# Shaping a nanobody against ribonuclease 3-like protein 2

The starting design is a 125-residue nanobody with no reliably modelled position on its target, ribonuclease 3-like protein 2 from Quercus suber (possibly just one domain of it). Structures and outcomes here are all computed, not measured, and may be mistaken.

Target sequence: MPTNVGRLDFSFGLNKSFEIDGAKQKLHELCGKKKWPKPIYSLEKDEGPPQDKKYVSSVQIPTVDDILYIEGDEKSTVKEAQNSAASWIICALQESNYL

Starting nanobody: DVQLVESGGGLVNPGGSLRLSCAASGRTFSINTIGWFRQAPGKEREFVVAIRYNGRTYDAVSLEGRFTISRDNAKNTVYLQINSLRPEDTAVYYCASASPFYGRSPSEVSGYDYWGQGTLVTVSS

Folding the sequences together gives this model.
């Protein structure tokens, strides 16, 4: 599989949110390659008025050995919150040598 | 493996402030959850505050916001700012590191895999 998750520079976040474009799709493909269950997203925060919504999503992968769980950054849309959670769990998988 | 070294403890007057540091040796730990705990003589280790990789913080409500955690990923260091020090804050302060995947409560001692040696804070009466 040619998917390149790549190594991420955690110090990158000096003044920016951490994001991987298309992280949900990339995580789905990674799970398929690893023969892991599909990622499960849960909405952990849903607050604020319509023009200032604040969402936080988590993502969970119940592998044979471990339950892998990460919360993403606070975002203004659910889609962005899920992408943030996916971005962070990909990064954590790299740091932990699961890939 | 993560190695943690606390520093900055000492003797302080009531009402004073103190900044503790928790530095990682040998490897980045920017993705891990870092927590501060404290243990006063004769008492169990008590949760103080924690910070996750994304900057989200968790603090013990009983400490009334006097304890603030921050993280400098470039230096692999986490800081604990303690304000308005009281004699009851006298304790050994420990930093600890947990996998980012441990997702339940950052206040649980059992969730932390690596611990520093501790730094003593004494608040004079």
């Amino acid at each position: 599989m040619p998917t390149n998750v790549g190594r991420l520079d955690f110090s990158f976040g000096l003044n920016k949110s951490f994001e991987i474009d298309g992280a949900k799709q990339k995580l789905h493909e990674l799970c398929g390659k690893k023969k892991w269950p599909k990622p499960i997203y849960s909405l952990e925060k849903d607050e604020g008025p319509p023009q200032d919504k604040k969402y936080v999503s988590s993502v969970q992968i119940p592998t044979v050995d471990d339950i892998l769980y990460i919360e993403g950054d606070e975002k203004s849309t659910v889609k962005e919150a899920q992408n943030s959670a996916a971005s962070w769990i990909i990064c954590a998988l790299q740091e932990s040598n699961y890939l | 493996d993560v190695q943690l070294v606390e520093s900055g403890g000492g003797l302080v007057n009531p009402g004073g402030s103190l900044r503790l540091s928790c530095a990682a040796s040998g490897r980045t730990f920017s993705i891990n959850t870092i927590g501060w705990f404290r243990q006063a003589p004769g008492k169990e280790r008590e949760f103080v505050v924690a910070i996750r990789y994304n900057g989200r913080t968790y603090d013990a409500v009983s400490l009334e916001g006097r304890f603030t955690i921050s993280r400098d990923n470039a230096k692999n260091t986490v800081y604990l700012q303690i304000n308005s020090l009281r004699p009851e804050d006298t304790a050994v302060y420990y930093c600890a590191s947990a996998s980012p995947f441990y997702g339940r409560s950052p206040s649980e001692v059992s969730g932390y895999d690596y611990w520093g040696q501790g730094t003593l804070v004494t608040v004079s009466s």

Numbering is sequential along each chain, not by an antibody scheme. Mutations are always in the binder, and each variant is built on and compared with the running best.

## The binder's three loops

R27→K in CDR1, N54→G in CDR2 and G103→A in CDR3 alter residues with no known contacts. What is their effect on binding?

Result: Neutral; predicted binding is about the same. The variant also lacks a dependable pose, and the starting design stays.

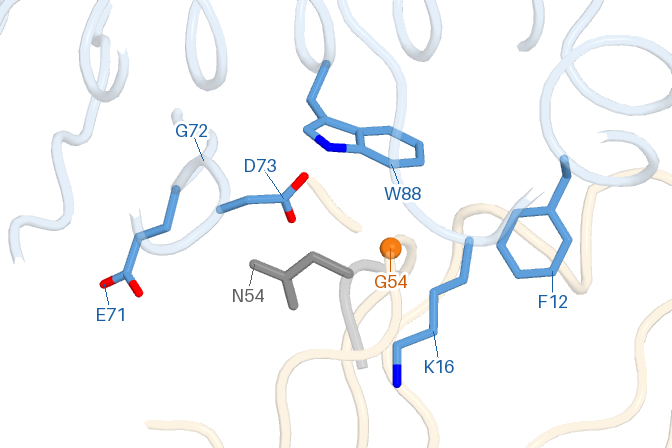
N54→G near target E71, G72 and D73, with the old side chain gray, the new one orange and target residues blue. Dashes in these pictures mark polar contacts in a single prediction; some don't hold up in repeat predictions, and the text doesn't count them.

P100→R, F101→I and G103→A all fall in CDR3, whose partners are unknown. How does this variant stack up against the running best?

Result: Behind it on predicted binding. Without a settled pose, no contacts explain the loss.

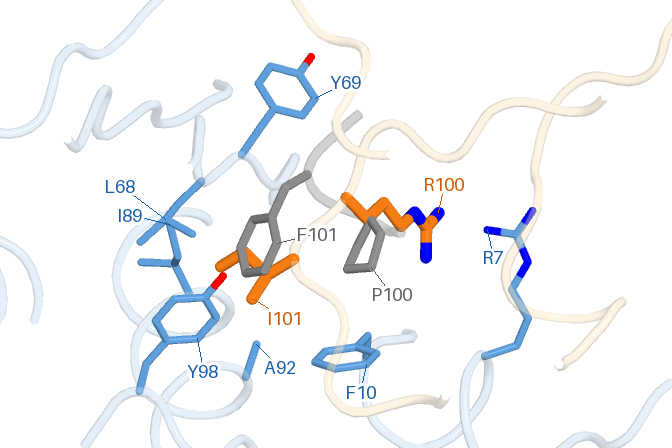
F101→I and P100→R near target L68, Y69 and A92.

R27→K alone swaps one positive side chain for another, with no established contact at stake. Is the variant better, worse or tied?

Result: Better in predicted binding, and K27 is carried forward. The binder now adopts a defined pose, but K27 makes no steady contact, so the cause is unclear. The earlier tie suggests that N54→G, G103→A or both cancel this benefit.

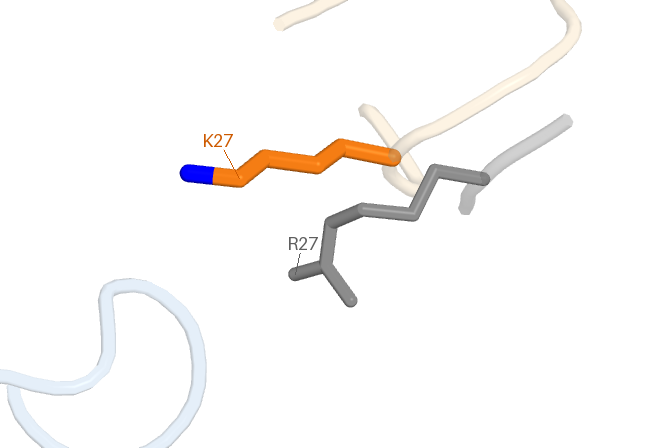
R27→K, with the old binder laid onto the new pose and no target residue close enough to draw.

## The target's helix and neighbouring strand

I31→Y, N54→W and F101→M come together. Binder I31 rests on target helix residues W88, A92 and E95, while N54 grazes L14, N15, G72 and D73. Binder F101 nestles among L68, I70, I89, A92, L93, S96 and Y98, with a backbone hydrogen bond to Y69. Does the variant weaken or strengthen the association?

Result: It weakens the predicted association greatly, and the pose becomes uncertain. Added bulk at 31 and 54 or the missing ring at 101 could be responsible.

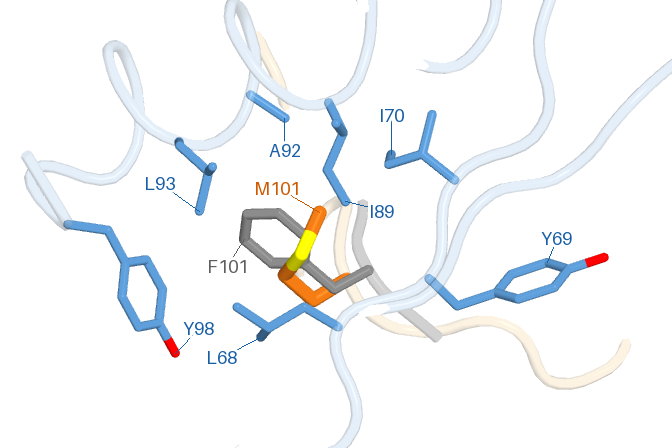
F101→M, laid onto the earlier design's pose, near target L68, I70 and A92.

Next come Y53→Q, N54→V and P100→Y. Binder Y53 lies against target I70 and W88 and hydrogen-bonds to the E71 backbone; N54 makes only glancing contact, and P100 touches A92. Is binding impaired?

Result: Yes, severely in the prediction, with no reliable pose left. Losing the ring against W88 is one possible cause among the three mutations.

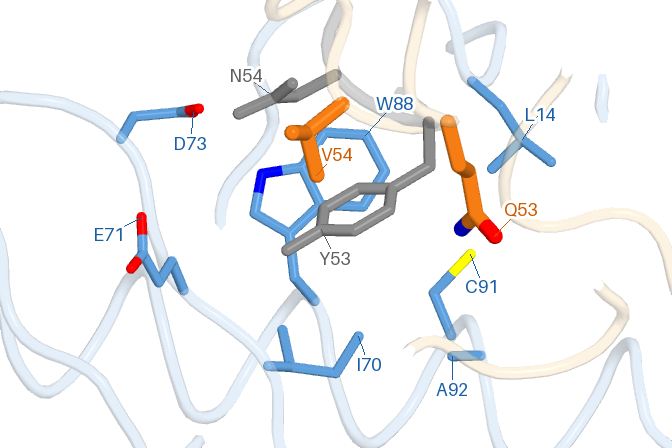
N54→V and Y53→Q, laid onto the earlier design's pose, near target I70, E71 and W88.

F101→R replaces the ring lying between the target's strand and helix, against L68, I70 and A92. Does it weaken or strengthen binding?

Result: It sharply weakens predicted binding, and the binder loses its defined position. A charged, flexible side chain probably suits this largely hydrophobic patch poorly.

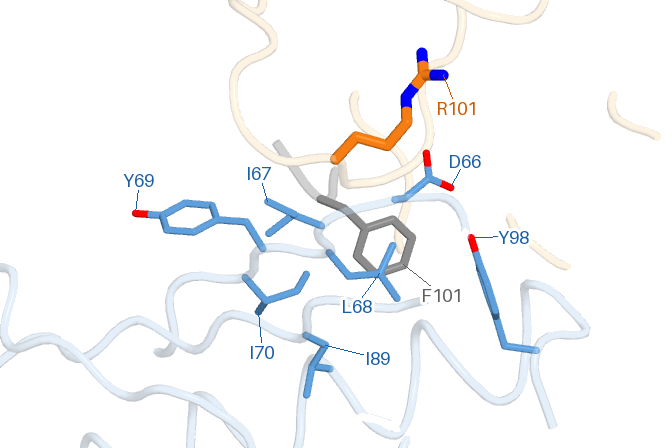
F101→R near target L68, I70 and I89.

I31→F and Y53→H change two residues touching target W88, while N54→S shortens the one beside G72. What is the effect on binding?

Result: Strongly unfavourable, by prediction. No trustworthy pose remains to show which mutation matters.

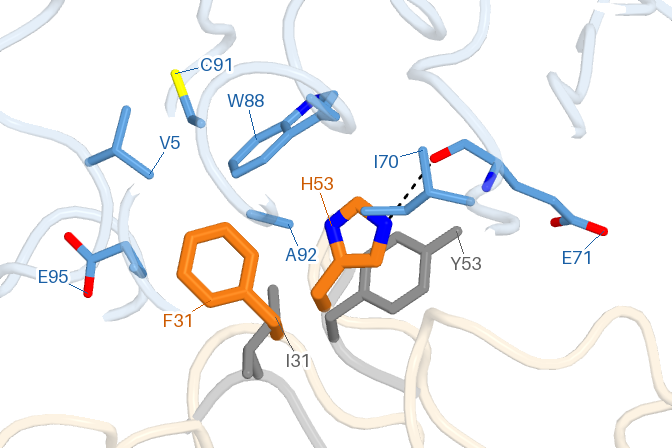
I31→F and Y53→H near target I70, W88 and E95.

N54→T exchanges the amide that brushes target G72 and D73 for a branched, hydroxyl-bearing side chain. How does this variant compare with the running best?

Result: Behind it in modelled binding, with an unsettled pose. Such light contacts hardly explain that. Asparagine tolerates backbone angles that threonine disfavours, so it may help shape CDR2.

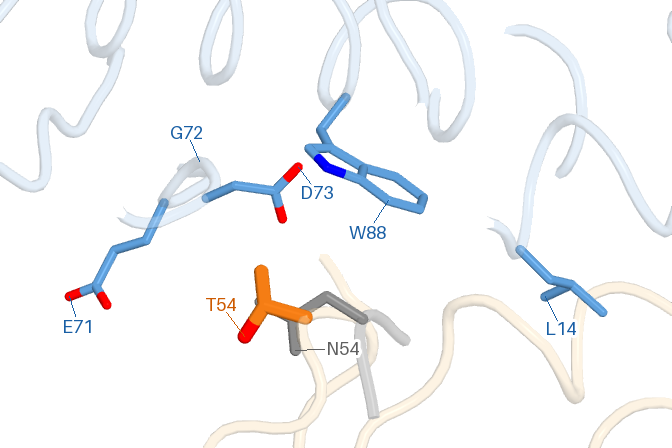
N54→T near target E71, G72 and D73.

I31→T, Y53→H and G55→R are combined. Binder I31 sits on the target helix, Y53 meets I70, W88 and the E71 backbone, and G55 has no lasting contact. Better, worse or a tie?

Result: Better in computed binding, and all three are carried forward. In a shifted pose, T31 keeps the helix packing, adds C91 and hydrogen-bonds to E95, as does binder S30. H53 preserves the tyrosine's contacts, R55 hydrogen-bonds to the target's N15 backbone, and F101 leaves I70. The added polar contacts plausibly help, though no single mutation can be credited.

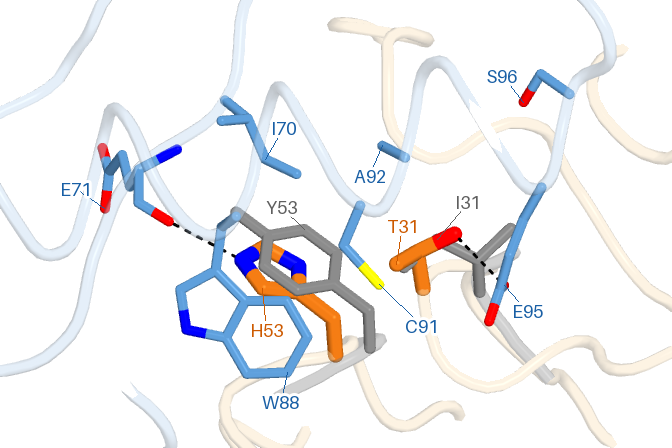
I31→T and Y53→H near target I70, W88 and E95.

## Around target E95, E71 and N15

F29→M replaces a CDR1 ring that only skims target E95. Does the variant weaken or strengthen the association?

Result: Neither; the predicted association is about unchanged, and F29 stays. Methionine skims E95 too, suggesting that this side chain contributes little directly.

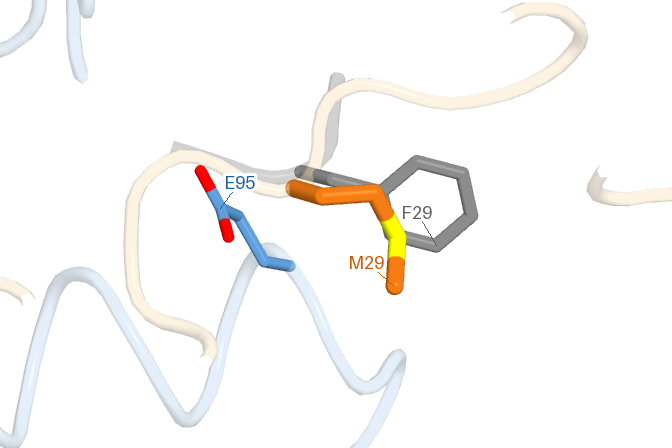
F29→M near target E95.

S30→N, H53→W and R55→Y each enlarge or reshape a hydrogen-bonding residue. Binder S30 bonds to target E95, H53 to the E71 backbone while touching I70 and W88, and R55 to the N15 backbone. Is binding impaired?

Result: Yes, predicted binding falls steeply and the pose is no longer dependable. Several polar contacts may be disturbed at once.

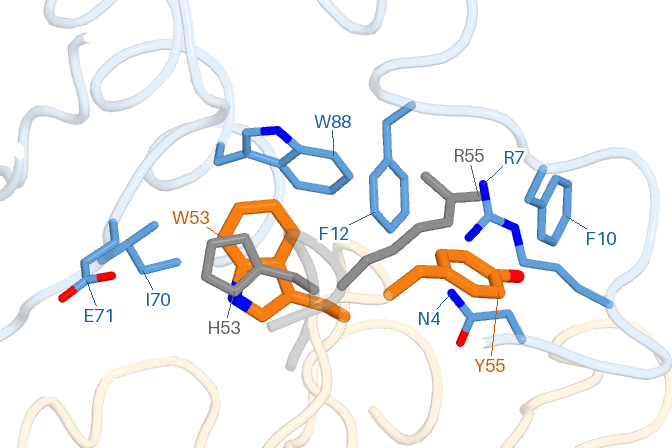
H53→W and R55→Y near target I70, E71 and W88.

F29→W, N54→L and F101→I span all three loops. Binder F29 grazes target E95, N54 grazes E71, G72 and D73, and F101 presses on L68, I89, A92, L93 and Y98. Do these mutations weaken or strengthen binding?

Result: They weaken it greatly in the model, leaving no clear pose. Positions 54 and 101 are both suspects, since each has proved sensitive alone.

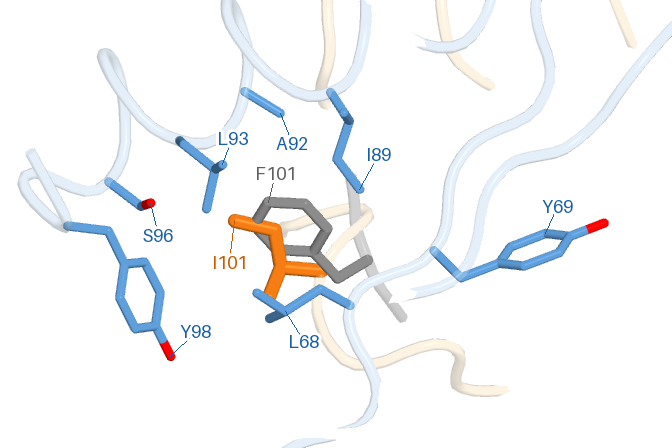
F101→I near target L68, A92 and L93.

R55→L removes the arginine that hydrogen-bonds to the target's N15 backbone. What is its effect on binding?

Result: Unfavourable; predicted binding suffers. The pose shifts, and L55 holds no steady contact. Leucine's side chain cannot donate a hydrogen bond, which probably explains the loss.

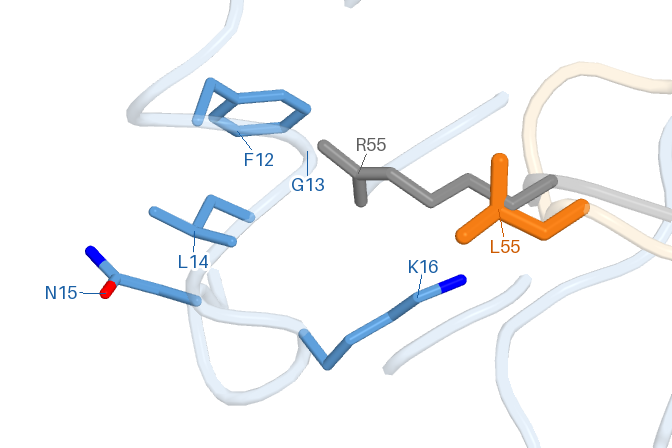
R55→L near target L14, N15 and K16.

F29→L alters the light touch on target E95, P100→R the contact with A92, and F101→V the ring beside L68 and L93. How does this variant stack up against the running best?

Result: Far behind on predicted binding, with no reliable placement. Valine may be too small to replace the ring, and losing proline may loosen CDR3.

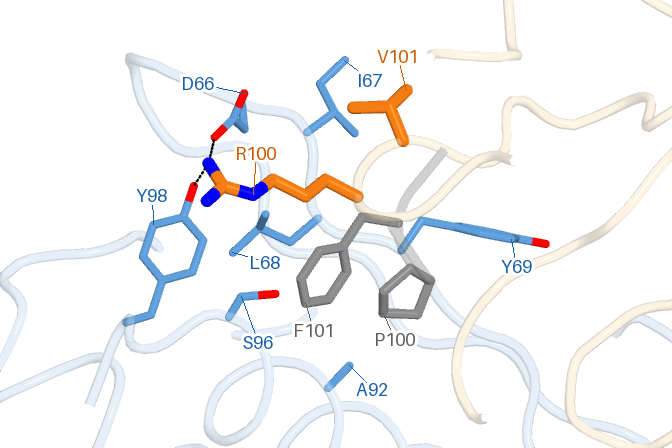
F101→V and P100→R near target L68, Y69 and A92.

F29→A, R56→Y and P100→V come next. Binder F29 brushes target E95, R56 forms a salt bridge with E71, and P100 rests on A92. Is the variant better, worse or tied?

Result: Much worse in predicted binding, and the pose is uncertain. Tyrosine cannot supply the salt bridge, although the other mutations may contribute.

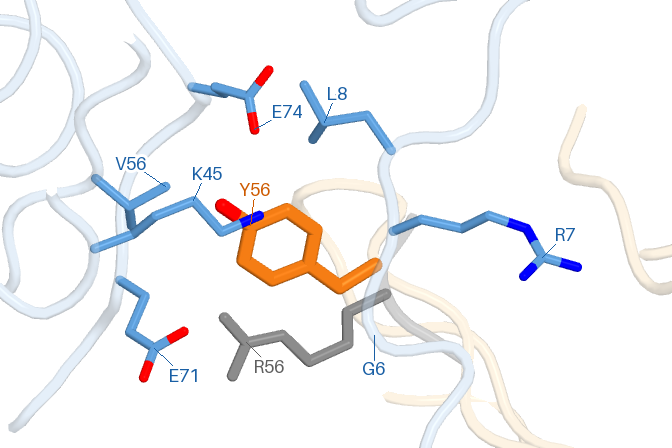
R56→Y near target E71.

T31→Y enlarges a residue that lies against target W88, C91, A92 and E95 and hydrogen-bonds to E95. Does the variant weaken or strengthen the association?

Result: It weakens the modelled association. Y31 packs against the same residues, but the pose shifts and its hydrogen bonding to E95 disappears, along with an S30 bond to E95. Binder R52 gains a salt bridge and Y58 a hydrogen bond with E71, and F101 reaches S96. These apparently fail to compensate, suggesting that a small polar residue suits position 31.

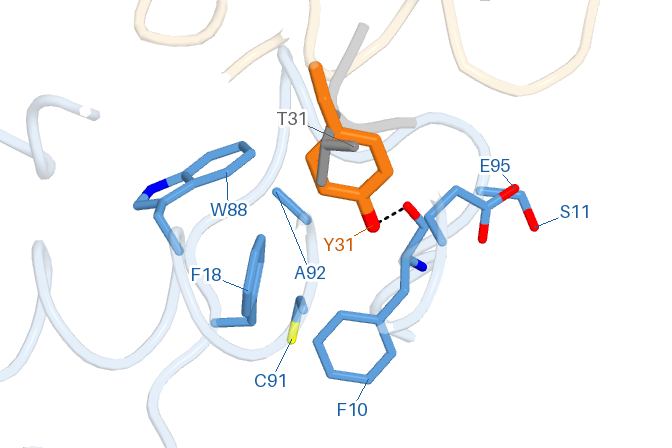
T31→Y near target W88, C91, A92 and E95.

S30→R, R55→L and P100→L replace the binder residues that hydrogen-bond to target E95, hydrogen-bond to N15 and touch A92, respectively. Is binding impaired?

Result: Yes, in the prediction. As the pose shifts, R30 meets F10 and forms a salt bridge with E95, L55 touches N15, and L100 covers L68 and A92. F101 trades I89 for D66, and binder Y102 gains Y69, but T31 loses its packing and backbone bond with E95. That loss may outweigh the gains, and R55→L is already unfavourable alone.

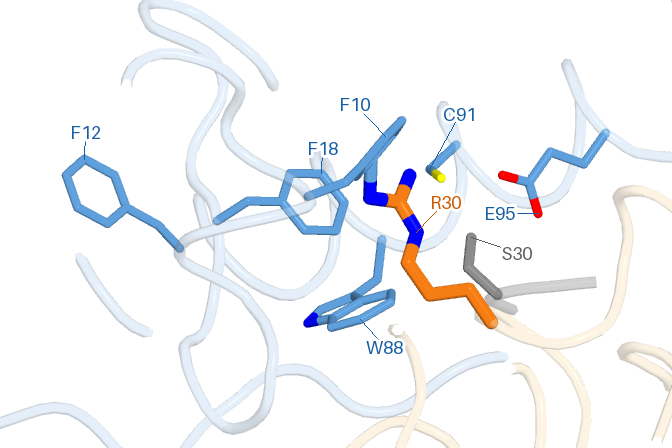
S30→R near target F10 and E95.

## The flanks of the binding loops

K27→R restores the original arginine where lysine now grazes target E95 and N97. With it come I34→M in CDR1 and R52→S in CDR2, at positions without steady contacts. Do they weaken or strengthen binding?

Result: They greatly strengthen predicted binding, and all three are carried forward. The pose shifts, R27 forms a salt bridge with E95, and binder T28 goes from packing on E95 to hydrogen-bonding with it. P100 leaves A92 and pairs its backbone with Y69, while F101 exchanges I89 for D66.

M34 and S52 make no steady contact but may reshape the loops. Since lysine outperforms arginine in the starting design, the value of R27 probably depends on its surroundings, and the credit cannot be divided.

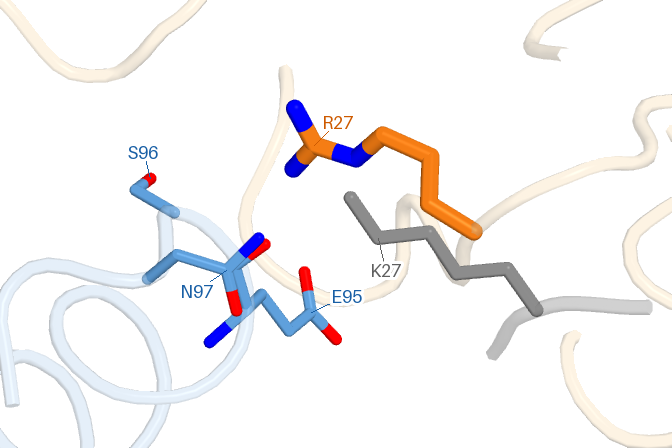
K27→R near target E95, S96 and N97.

V109→E puts a negative charge at a CDR3 position with no lasting target contact. What is its effect on binding?

Result: Unfavourable by prediction, so V109 stays. E109 makes no steady contact either, leaving the loss unexplained by the interface.

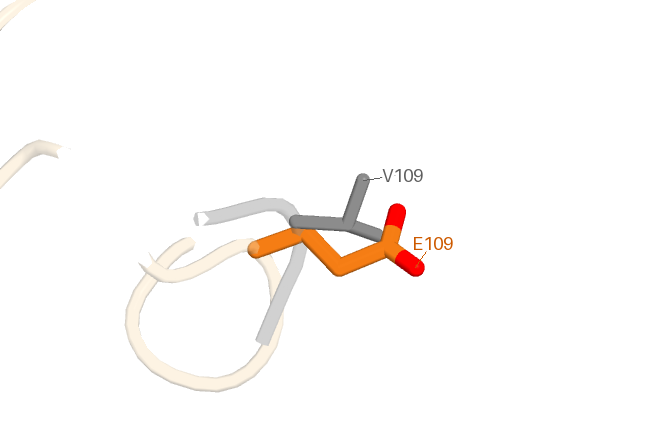
V109→E, with no target residue close enough to draw.

## What the target wants

The best design overall differs from the start by I31→T, I34→M, R52→S, Y53→H and G55→R. Its predicted binding is far better, though the modelled interface carries only moderate confidence.

Final nanobody: DVQLVESGGGLVNPGGSLRLSCAASGRTFSTNTMGWFRQAPGKEREFVVAISHNRRTYDAVSLEGRFTISRDNAKNTVYLQINSLRPEDTAVYYCASASPFYGRSPSEVSGYDYWGQGTLVTVSS

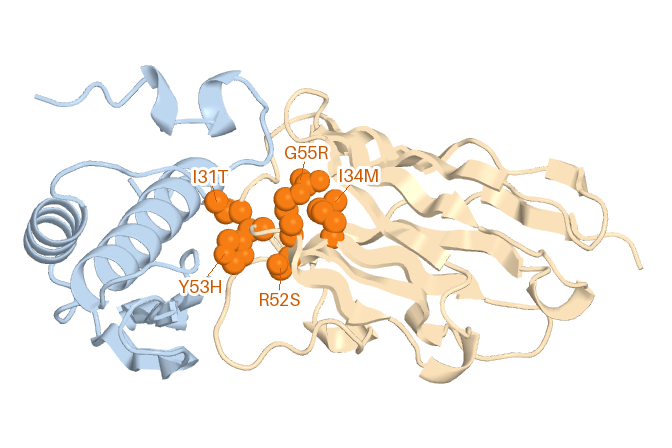
The whole final complex, with the target pale blue, the binder pale orange and side chains that differ from the start as orange spheres.

The predictions favour a polar CDR1 gathered around target E95. Binder R27 supplies a salt bridge, while the small hydroxyl-bearing T28, S30 and T31 supply hydrogen bonds. T31 also fits against W88, C91 and A92, where tyrosine does worse.

In CDR2, they favour a modest ring at 53 against target I70 and W88, able to hydrogen-bond to the E71 backbone. N54 bonds to the G72 backbone, and the positive R56 pairs with E71. Arginine is preferred to leucine at 55, although its N15 bond is not among the final contacts.

In CDR3, they favour backbone pairing along the target strand, P100 with Y69 and Y102 with I67, backed by aromatic side chains. F101 lies on D66 and L68, and Y102 on Q60, I67 and Y69.

The predictions argue against a negative charge at 109 and against replacing N54 or F101: every variant that changes either of those two lacks a reliable pose, though most carry other mutations too. They also discourage trading the hydrogen bonds around E95 for bulk.